# Nanobody design against Camelina sativa DUF724 domain-containing protein 4-like

Target sequence: MTLILYTIKAILIVDVPPPGSGEDIVLPFTKTLDYWKEYELSEFYNRIPQRPHFRPLFYSLGIFREWVALSLTMTFIELTKIVDDIGEDTPRSKLDGYKEASEMLEEHGFDVKAPLSRIKELLSVVKNGLKNIIEEQKGVEKDV

Starting nanobody, numbered sequentially along the chain: EVQLVESGGGLVQAGGSLRLSCVASGIDIRFHFLAWYRQPPGNERDWVATIASKLIKYADSVKGRFTVSRDNAKNTLYLQMNSLEPEDTATYYCWDFLRQIWGQGTLVTVSS

The predicted pose of the binder on its target:
């Protein structure tokens, strides 16, 4: 009786996913590491609902697929935190690294539109500043 | 352009120690999944150690003797090898799982 009740209760708890979430994504790994709970419950992870597919991992990595996927998930959380605090004084080399990381996350199905847009905006400010300096140099040369 | 460049290999006696470096460019290693592999003479490449964020794992044959670490400010991955044995003789390679690229390798020779 008690074992049957536990089995029924476990089945009822593990119920059908909510409608409208779309198709089940076939992941290239099984989630076995306890870190998934911590990362997927993070408020930074849940700002915009995430359903990463990790499809690039199908073609290599073998036994490390879950570890790579978990690392990408941590990178998404860290990048979200970083972008909250970046401004026009952020070094270009750091912005380039943030952009590269964002594009890699996008390839794996993370929604990074907001952070990537902010990073590109800041990179544009740096380019415009350099362009203005170059135009000033050309102007001085002409006056001579 | 993404590059991984290993260094620190050389000749060492059994029981000795070496520290290998892998300097990365074109990526920020903080956001990448990196590993050390080694290729003994005439054999295939074998996995040695992996580091990704908080996750560190070692092959059983090197556990307790080798330590992987990184310095994010120098964009460098390290492999500290202690209590070296002749069986550790190999070319050691740095690998980035996300970019799927190798370094050129650095040769470690452990004499008896």
């Amino acid at each position: 009786m008690t074992l049957i009740l536990y089995t029924i209760k476990a089945i009822l708890i593990v119920d059908v996913p909510p409608p409208g979430s779309g198709e089940d994504i076939v992941l290239p790994f099984t989630k076995t590491l306890d870190y998934w709970k911590e990362y997927e419950l993070s408020e930074f992870y849940n700002r915009i609902p995430q359903r990463p597919h990790f499809r690039p991992l199908f073609y290599s990595l073998g036994i490390f697929r879950e570890w790579v996927a978990l690392s990408l998930t941590m990178t998404f959380i860290e990048l979200t935190k970083i972008v909250d605090d970046i401004g026009e004084d952020t070094p270009r080399s750091k912005l380039d690294g943030y952009k590269e990381a964002s594009e890699m996350l996008e390839e794996h199905g993370f929604d990074v539109k907001a952070p990537l847009s902010r990073i590109k905006e800041l990179l544009s400010v740096v380019k415009n500043g350099l362009k203005n300096i170059i135009e000033e140099q050309k102007g001085v040369e002409k006056d001579v | 352009e993404v590059q991984l460049v290993e260094s620190g290999g050389g000749l060492v006696q059994a029981g000795g120690s070496l520290r290998l470096s892998c300097v990365a460019s074109g990526i920020d290693i903080r956001f990448h999944f990196l590993a050390w592999y080694r290729q003994p003479p005439g054999n295939e490449r074998d996995w040695v150690a992996t580091i990704a964020s908080k996750l560190i794992k070692y092959a059983d044959s090197v556990k307790g003797r080798f330590t992987v670490s990184r310095d994010n400010a120098k964009n460098t991955l390290y492999l500290q090898m202690n209590s070296l044995e002749p069986e550790d003789t190999a070319t050691y390679y740095c690998w980035d799982f996300l970019r799927q690229i190798w370094g050129q390798g650095t040769l470690v020779t452990v004499s008896s």

All structures and binding outcomes here come from computation, and none has been measured.

## CDR2 near target W67 and M74

The L55K mutant underperforms the starting design in silico. The leucine lies against target Y35, W67 and L70, while the lysine version yields no reliable binding geometry. This greasy patch probably accommodates a charge poorly.

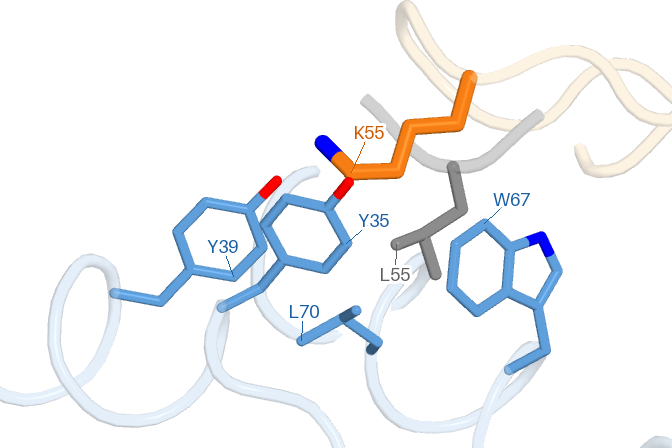
L55K near target Y35, W67 and L70, with the old side chain gray, the new one orange and target residues blue. The close-ups each come from a single predicted structure, whose polar contacts are dashed; the text counts only contacts that most of the models share.

With S53Q, predicted affinity rises sharply. Serine rests against target M74 alone, whereas glutamine also reaches S71 and hydrogen-bonds to T75, plausibly because its amide sits on a longer arm. Binder K54 gains a hydrogen bond to target Y39. This mutant becomes the reference, the design on which further swaps are made.

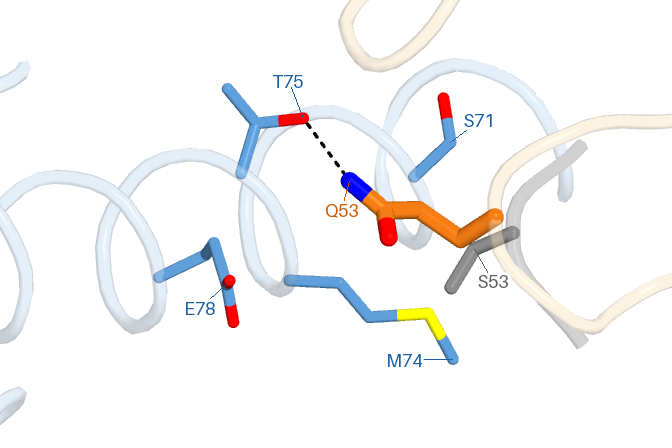
S53Q with target S71, M74, T75 and E78.

## Aromatic and polar contacts across the loops

D28T/F97Y comes out ahead in the prediction and is the new reference. In CDR3, F97 contacts target F64; tyrosine keeps that contact, extends to V68, and hydrogen-bonds to S60 and the L61 backbone. In CDR1, position 28 only skims the target before and after. The tyrosine hydroxyl is the likelier source of the gain, but neither swap is tested alone.

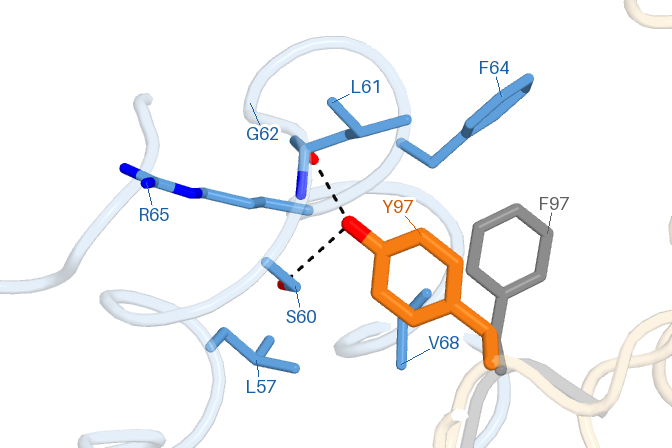
F97Y among target S60, L61, F64 and V68.

F31M, in CDR1, scores far below the reference. Methionine keeps the ring's contacts with target T75, L79, Y98 and A101 and adds E78 and I82, although binder F33 and W47 lose target F64. A flexible chain may fill this pocket less well than a rigid ring, even while touching more of it.

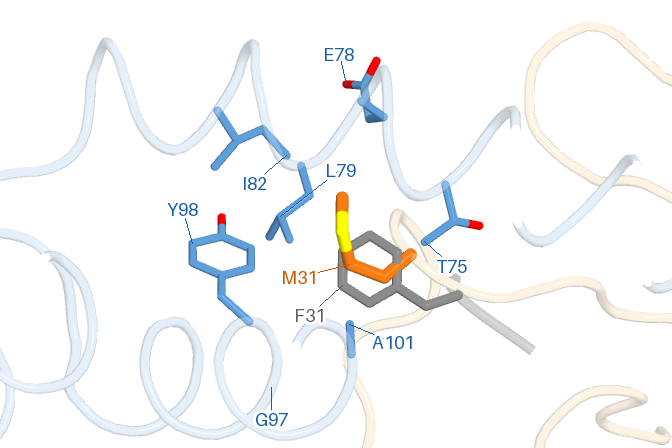
F31M with target T75, L79, I82, Y98 and A101.

The CDR2 pair Q53P/K54G is predicted to be deleterious. Glutamine's hydrogen bonds to target T75 and E78 give way to a backbone bond to S71, and binder L55 loses target Y35 and L70. Position 54 makes only glancing contact either way. The missing amide or an altered loop shape could be responsible.

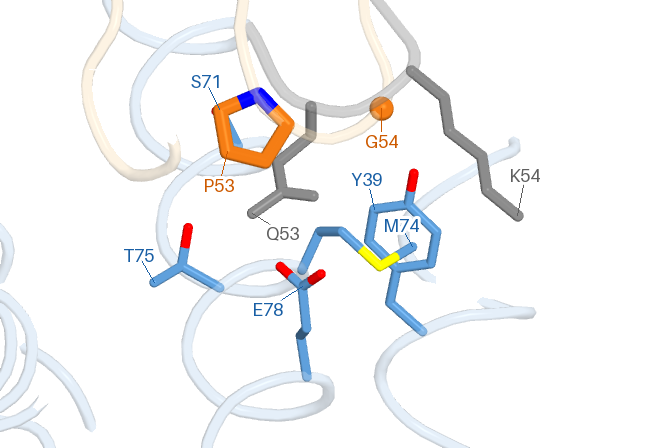
Q53P/K54G near target Y39, S71, M74 and T75.

Predicted affinity falls steeply with R99V in CDR3. Arginine forms a salt bridge with target E100, while the short, uncharged valine finds no lasting partner. Binder Y97 also loses its hydrogen bond to target S60. The charge pair appears to help anchor this loop.

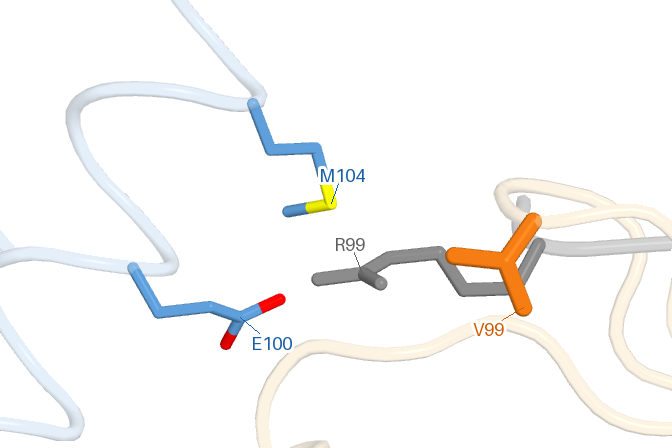
R99V beside target E100 and M104.

F31L/Q53S comes out far behind in the prediction. Leucine no longer reaches target L79, and serine keeps a hydrogen bond to T75 but loses E78 and S71. Binder F33 also leaves target F64 and W67. Serine has already scored below glutamine here, so the leucine's own cost is unclear.

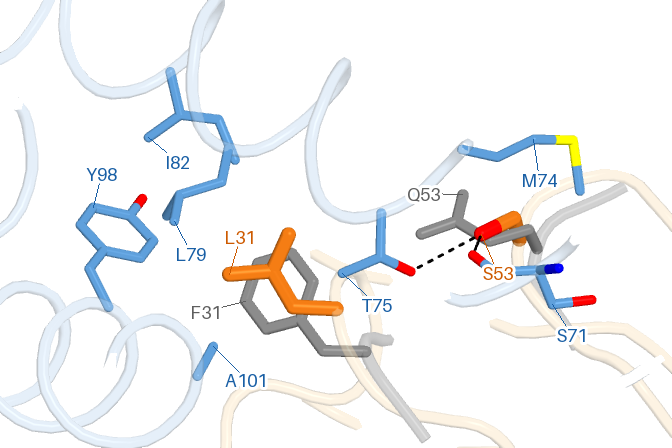
F31L/Q53S with target M74, T75, L79 and Y98.

## The flanks of CDR1 and CDR2

A52G is predicted to be neutral, and the reference stands. Alanine only grazes target S71, and glycine has no persistent contact. Neighbouring contacts shift in both directions, but the methyl group itself seems to contribute little.

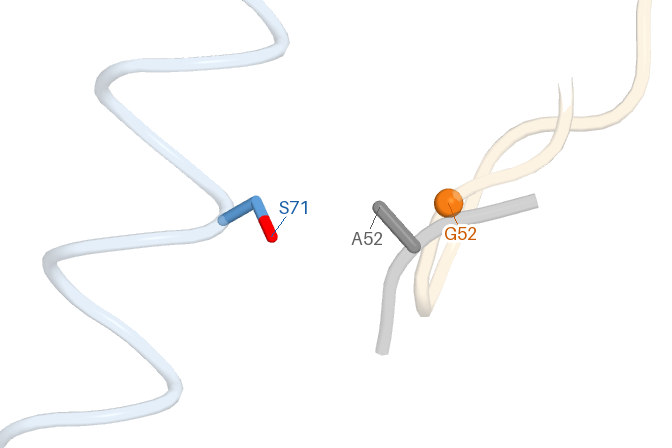
A52G opposite target S71.

L55R underperforms the reference by a wide margin in silico. Arginine still lies along target Y35 and W67 but gives up the leucine's contacts with L70 and M74. Together with the lysine result, this suggests that the patch prefers a compact hydrophobic side chain to a long cation.

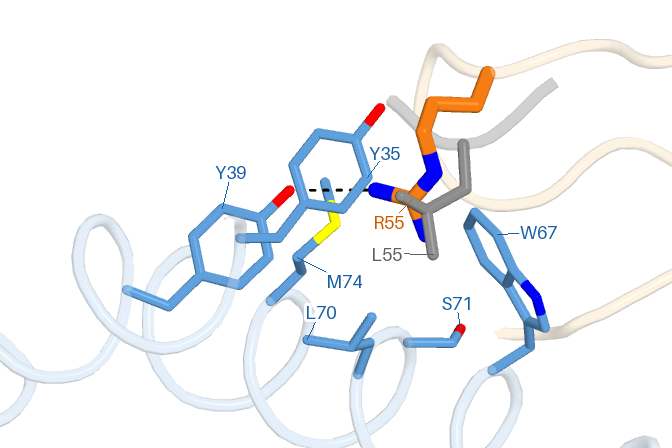
L55R near target Y35, W67, L70 and M74.

The CDR1 mutant I27M scores well below the reference. Both side chains merely brush target E100, and elsewhere binder Y97 loses its hydrogen bond to the target L61 backbone. The local contacts do not explain so large a drop.

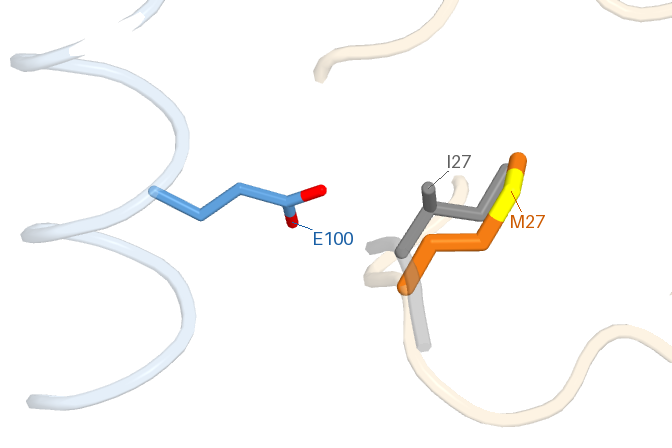
I27M beside target E100.

K57N, in CDR2, outperforms the reference in silico and replaces it. Lysine leans on target W67, which asparagine hardly reaches. New contacts form elsewhere: binder T50 with target F64, binder K54 with target M74, and binder Y97 with target L57. The shorter, neutral side chain may let its neighbours settle closer.

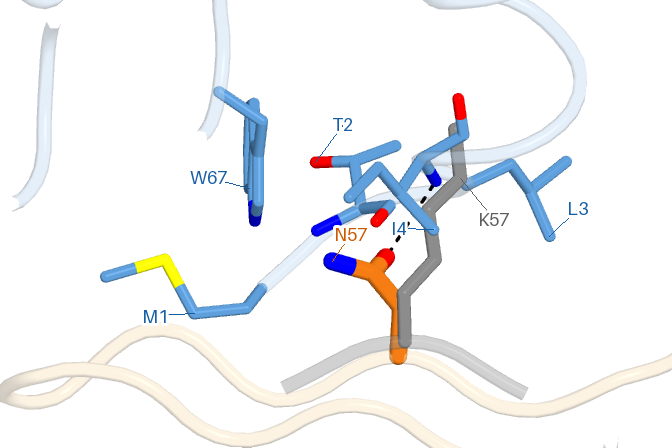
K57N near target W67 and the N-terminal residues M1 to I4.

F33L, in CDR1, is predicted to be strongly deleterious. Phenylalanine spans target F64, W67 and V68; leucine keeps V68 and picks up S71 but loses both aromatic partners. Binder T50 and Y97 also shed their newly gained contacts. A ring is probably needed to bridge this patch.

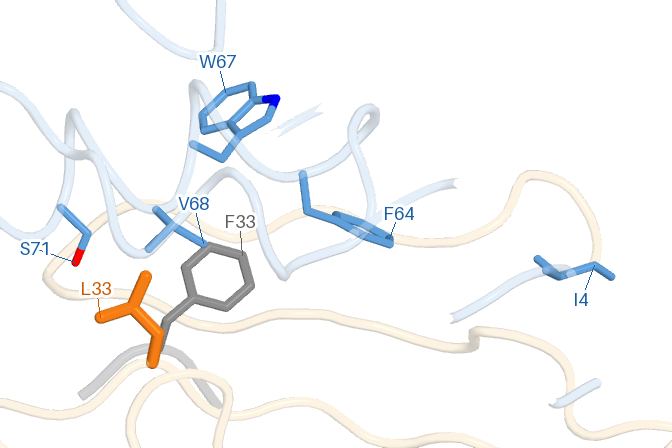
F33L with target F64, W67, V68 and S71.

For T50V/A52H in CDR2, predicted affinity falls a long way. Valine contacts target F64 as threonine does. Histidine presses against target S71 and hydrogen-bonds to T75, while binder Q53 loses S71. Crowding by histidine is plausible, though the two swaps cannot be separated.

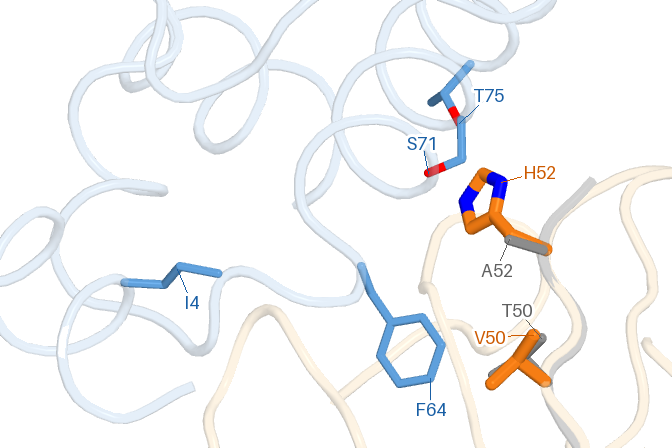
T50V/A52H near target F64, S71 and T75.

K54D scores about level with the reference and is not kept. Lysine hydrogen-bonds to target Y39 and lies against M74, whereas aspartate retains just a faint touch on M74. Tolerance of a charge reversal suggests that these contacts add little.

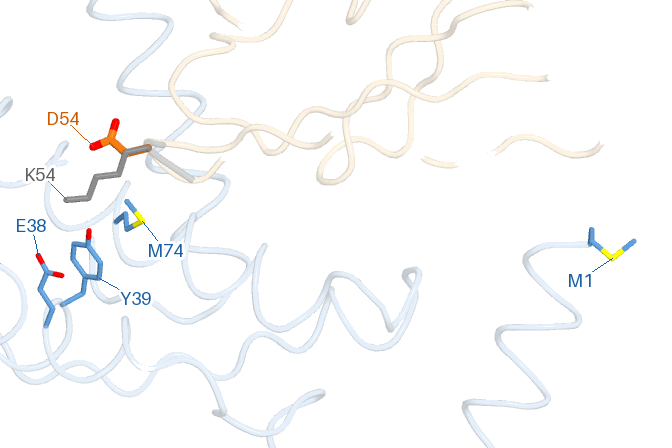
K54D with target E38, Y39 and M74.

## CDR1 and the region around target E78

R30P comes out far behind in the prediction. Arginine's salt bridge to target E78 disappears, and proline makes no stable contact. The nanobody shifts on the target, and its F31 loses target T75, I82 and Y98. Proline's backbone constraint may compound the loss of charge.

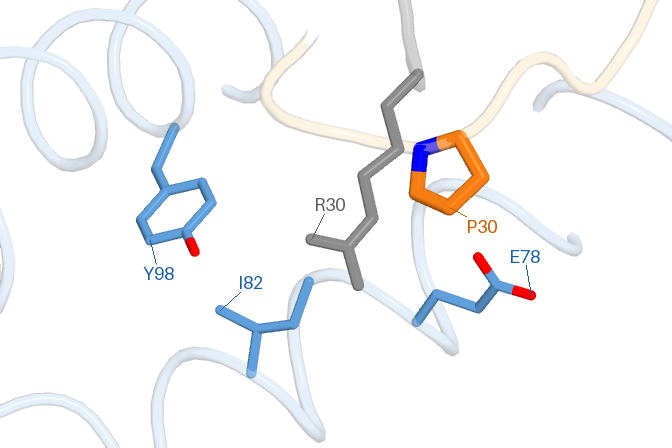
R30P near target E78, I82 and Y98.

F31Y/Q53E heavily underperforms in silico. Tyrosine loses the phenylalanine's contacts with target L79 and I82. Glutamate forfeits the hydrogen bonds to T75 and E78 and puts a negative charge beside the acidic E78. A hydroxyl in a greasy pocket and charge repulsion could each contribute.

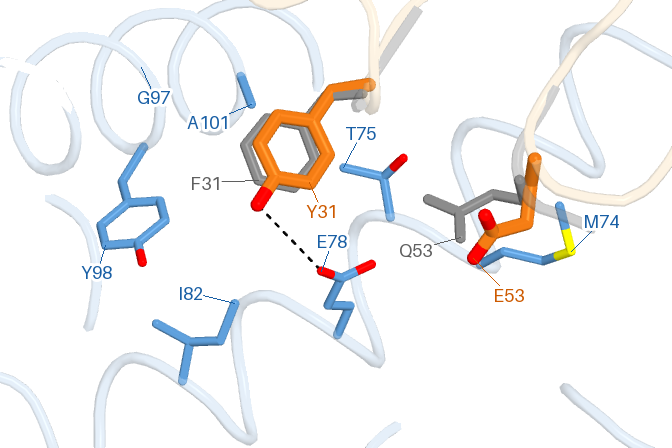
F31Y/Q53E with target M74, T75, E78 and I82.

With R30T, predicted affinity falls. Threonine only grazes target E78 in place of the salt bridge, and binder F31 loses target I82. The drop is milder than with proline, consistent with both charge and loop shape mattering here.

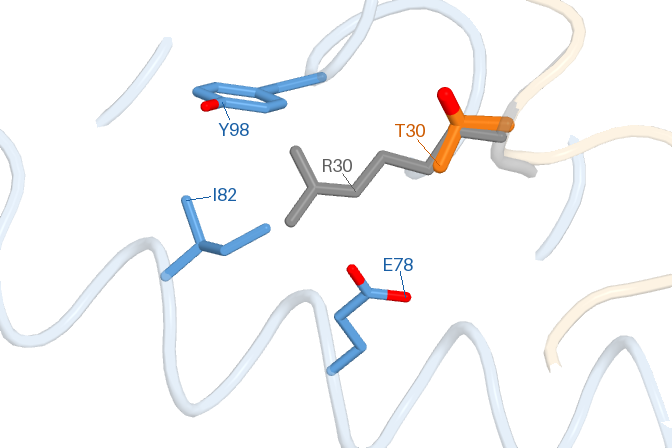
R30T near target E78, I82 and Y98.

## The whole interface

The best design carries D28T/S53Q/K57N/F97Y. It scores far above the starting nanobody, and its interface is modelled with confidence.

Final sequence: EVQLVESGGGLVQAGGSLRLSCVASGITIRFHFLAWYRQPPGNERDWVATIAQKLINYADSVKGRFTVSRDNAKNTLYLQMNSLEPEDTATYYCWDYLRQIWGQGTLVTVSS

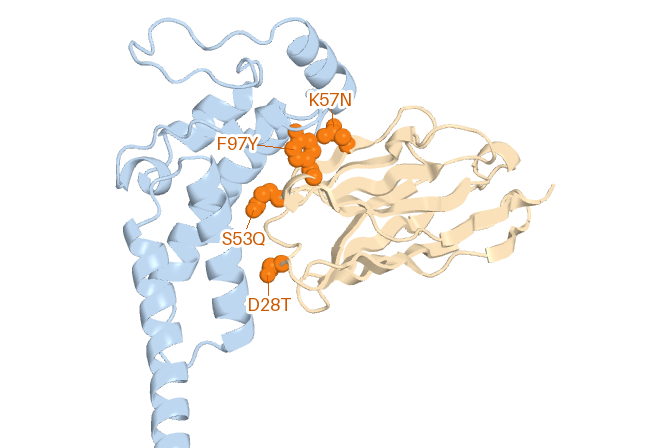
The final complex, with the target pale blue, the binder pale orange and side chains that differ from the start as orange spheres.

The predictions favor a hydrophobic core on the binder: phenylalanine at 31 for the pocket of target L79, I82, Y98 and A101, phenylalanine at 33 across target F64, W67 and V68, and leucine at 55 against target W67, L70 and M74. Around it, they favor arginines at binder 30 and 99 to pair with target E78 and E100, and glutamine at 53 to hydrogen-bond with target T75 and E78.

Binder Y97, which reaches the target L61 backbone, is favored in combination with T28. Asparagine is preferred to lysine at 57, and isoleucine to methionine at 27. Binder 52 tolerates glycine and 54 tolerates aspartate.

The predictions argue against long cations at binder 55, aliphatic replacements for the rings at 31 and 33, and removal of either salt bridge, especially by proline at 30 or valine at 99. On the weaker evidence of paired swaps, bulk at 52 and proline or an acid at 53 are also best avoided.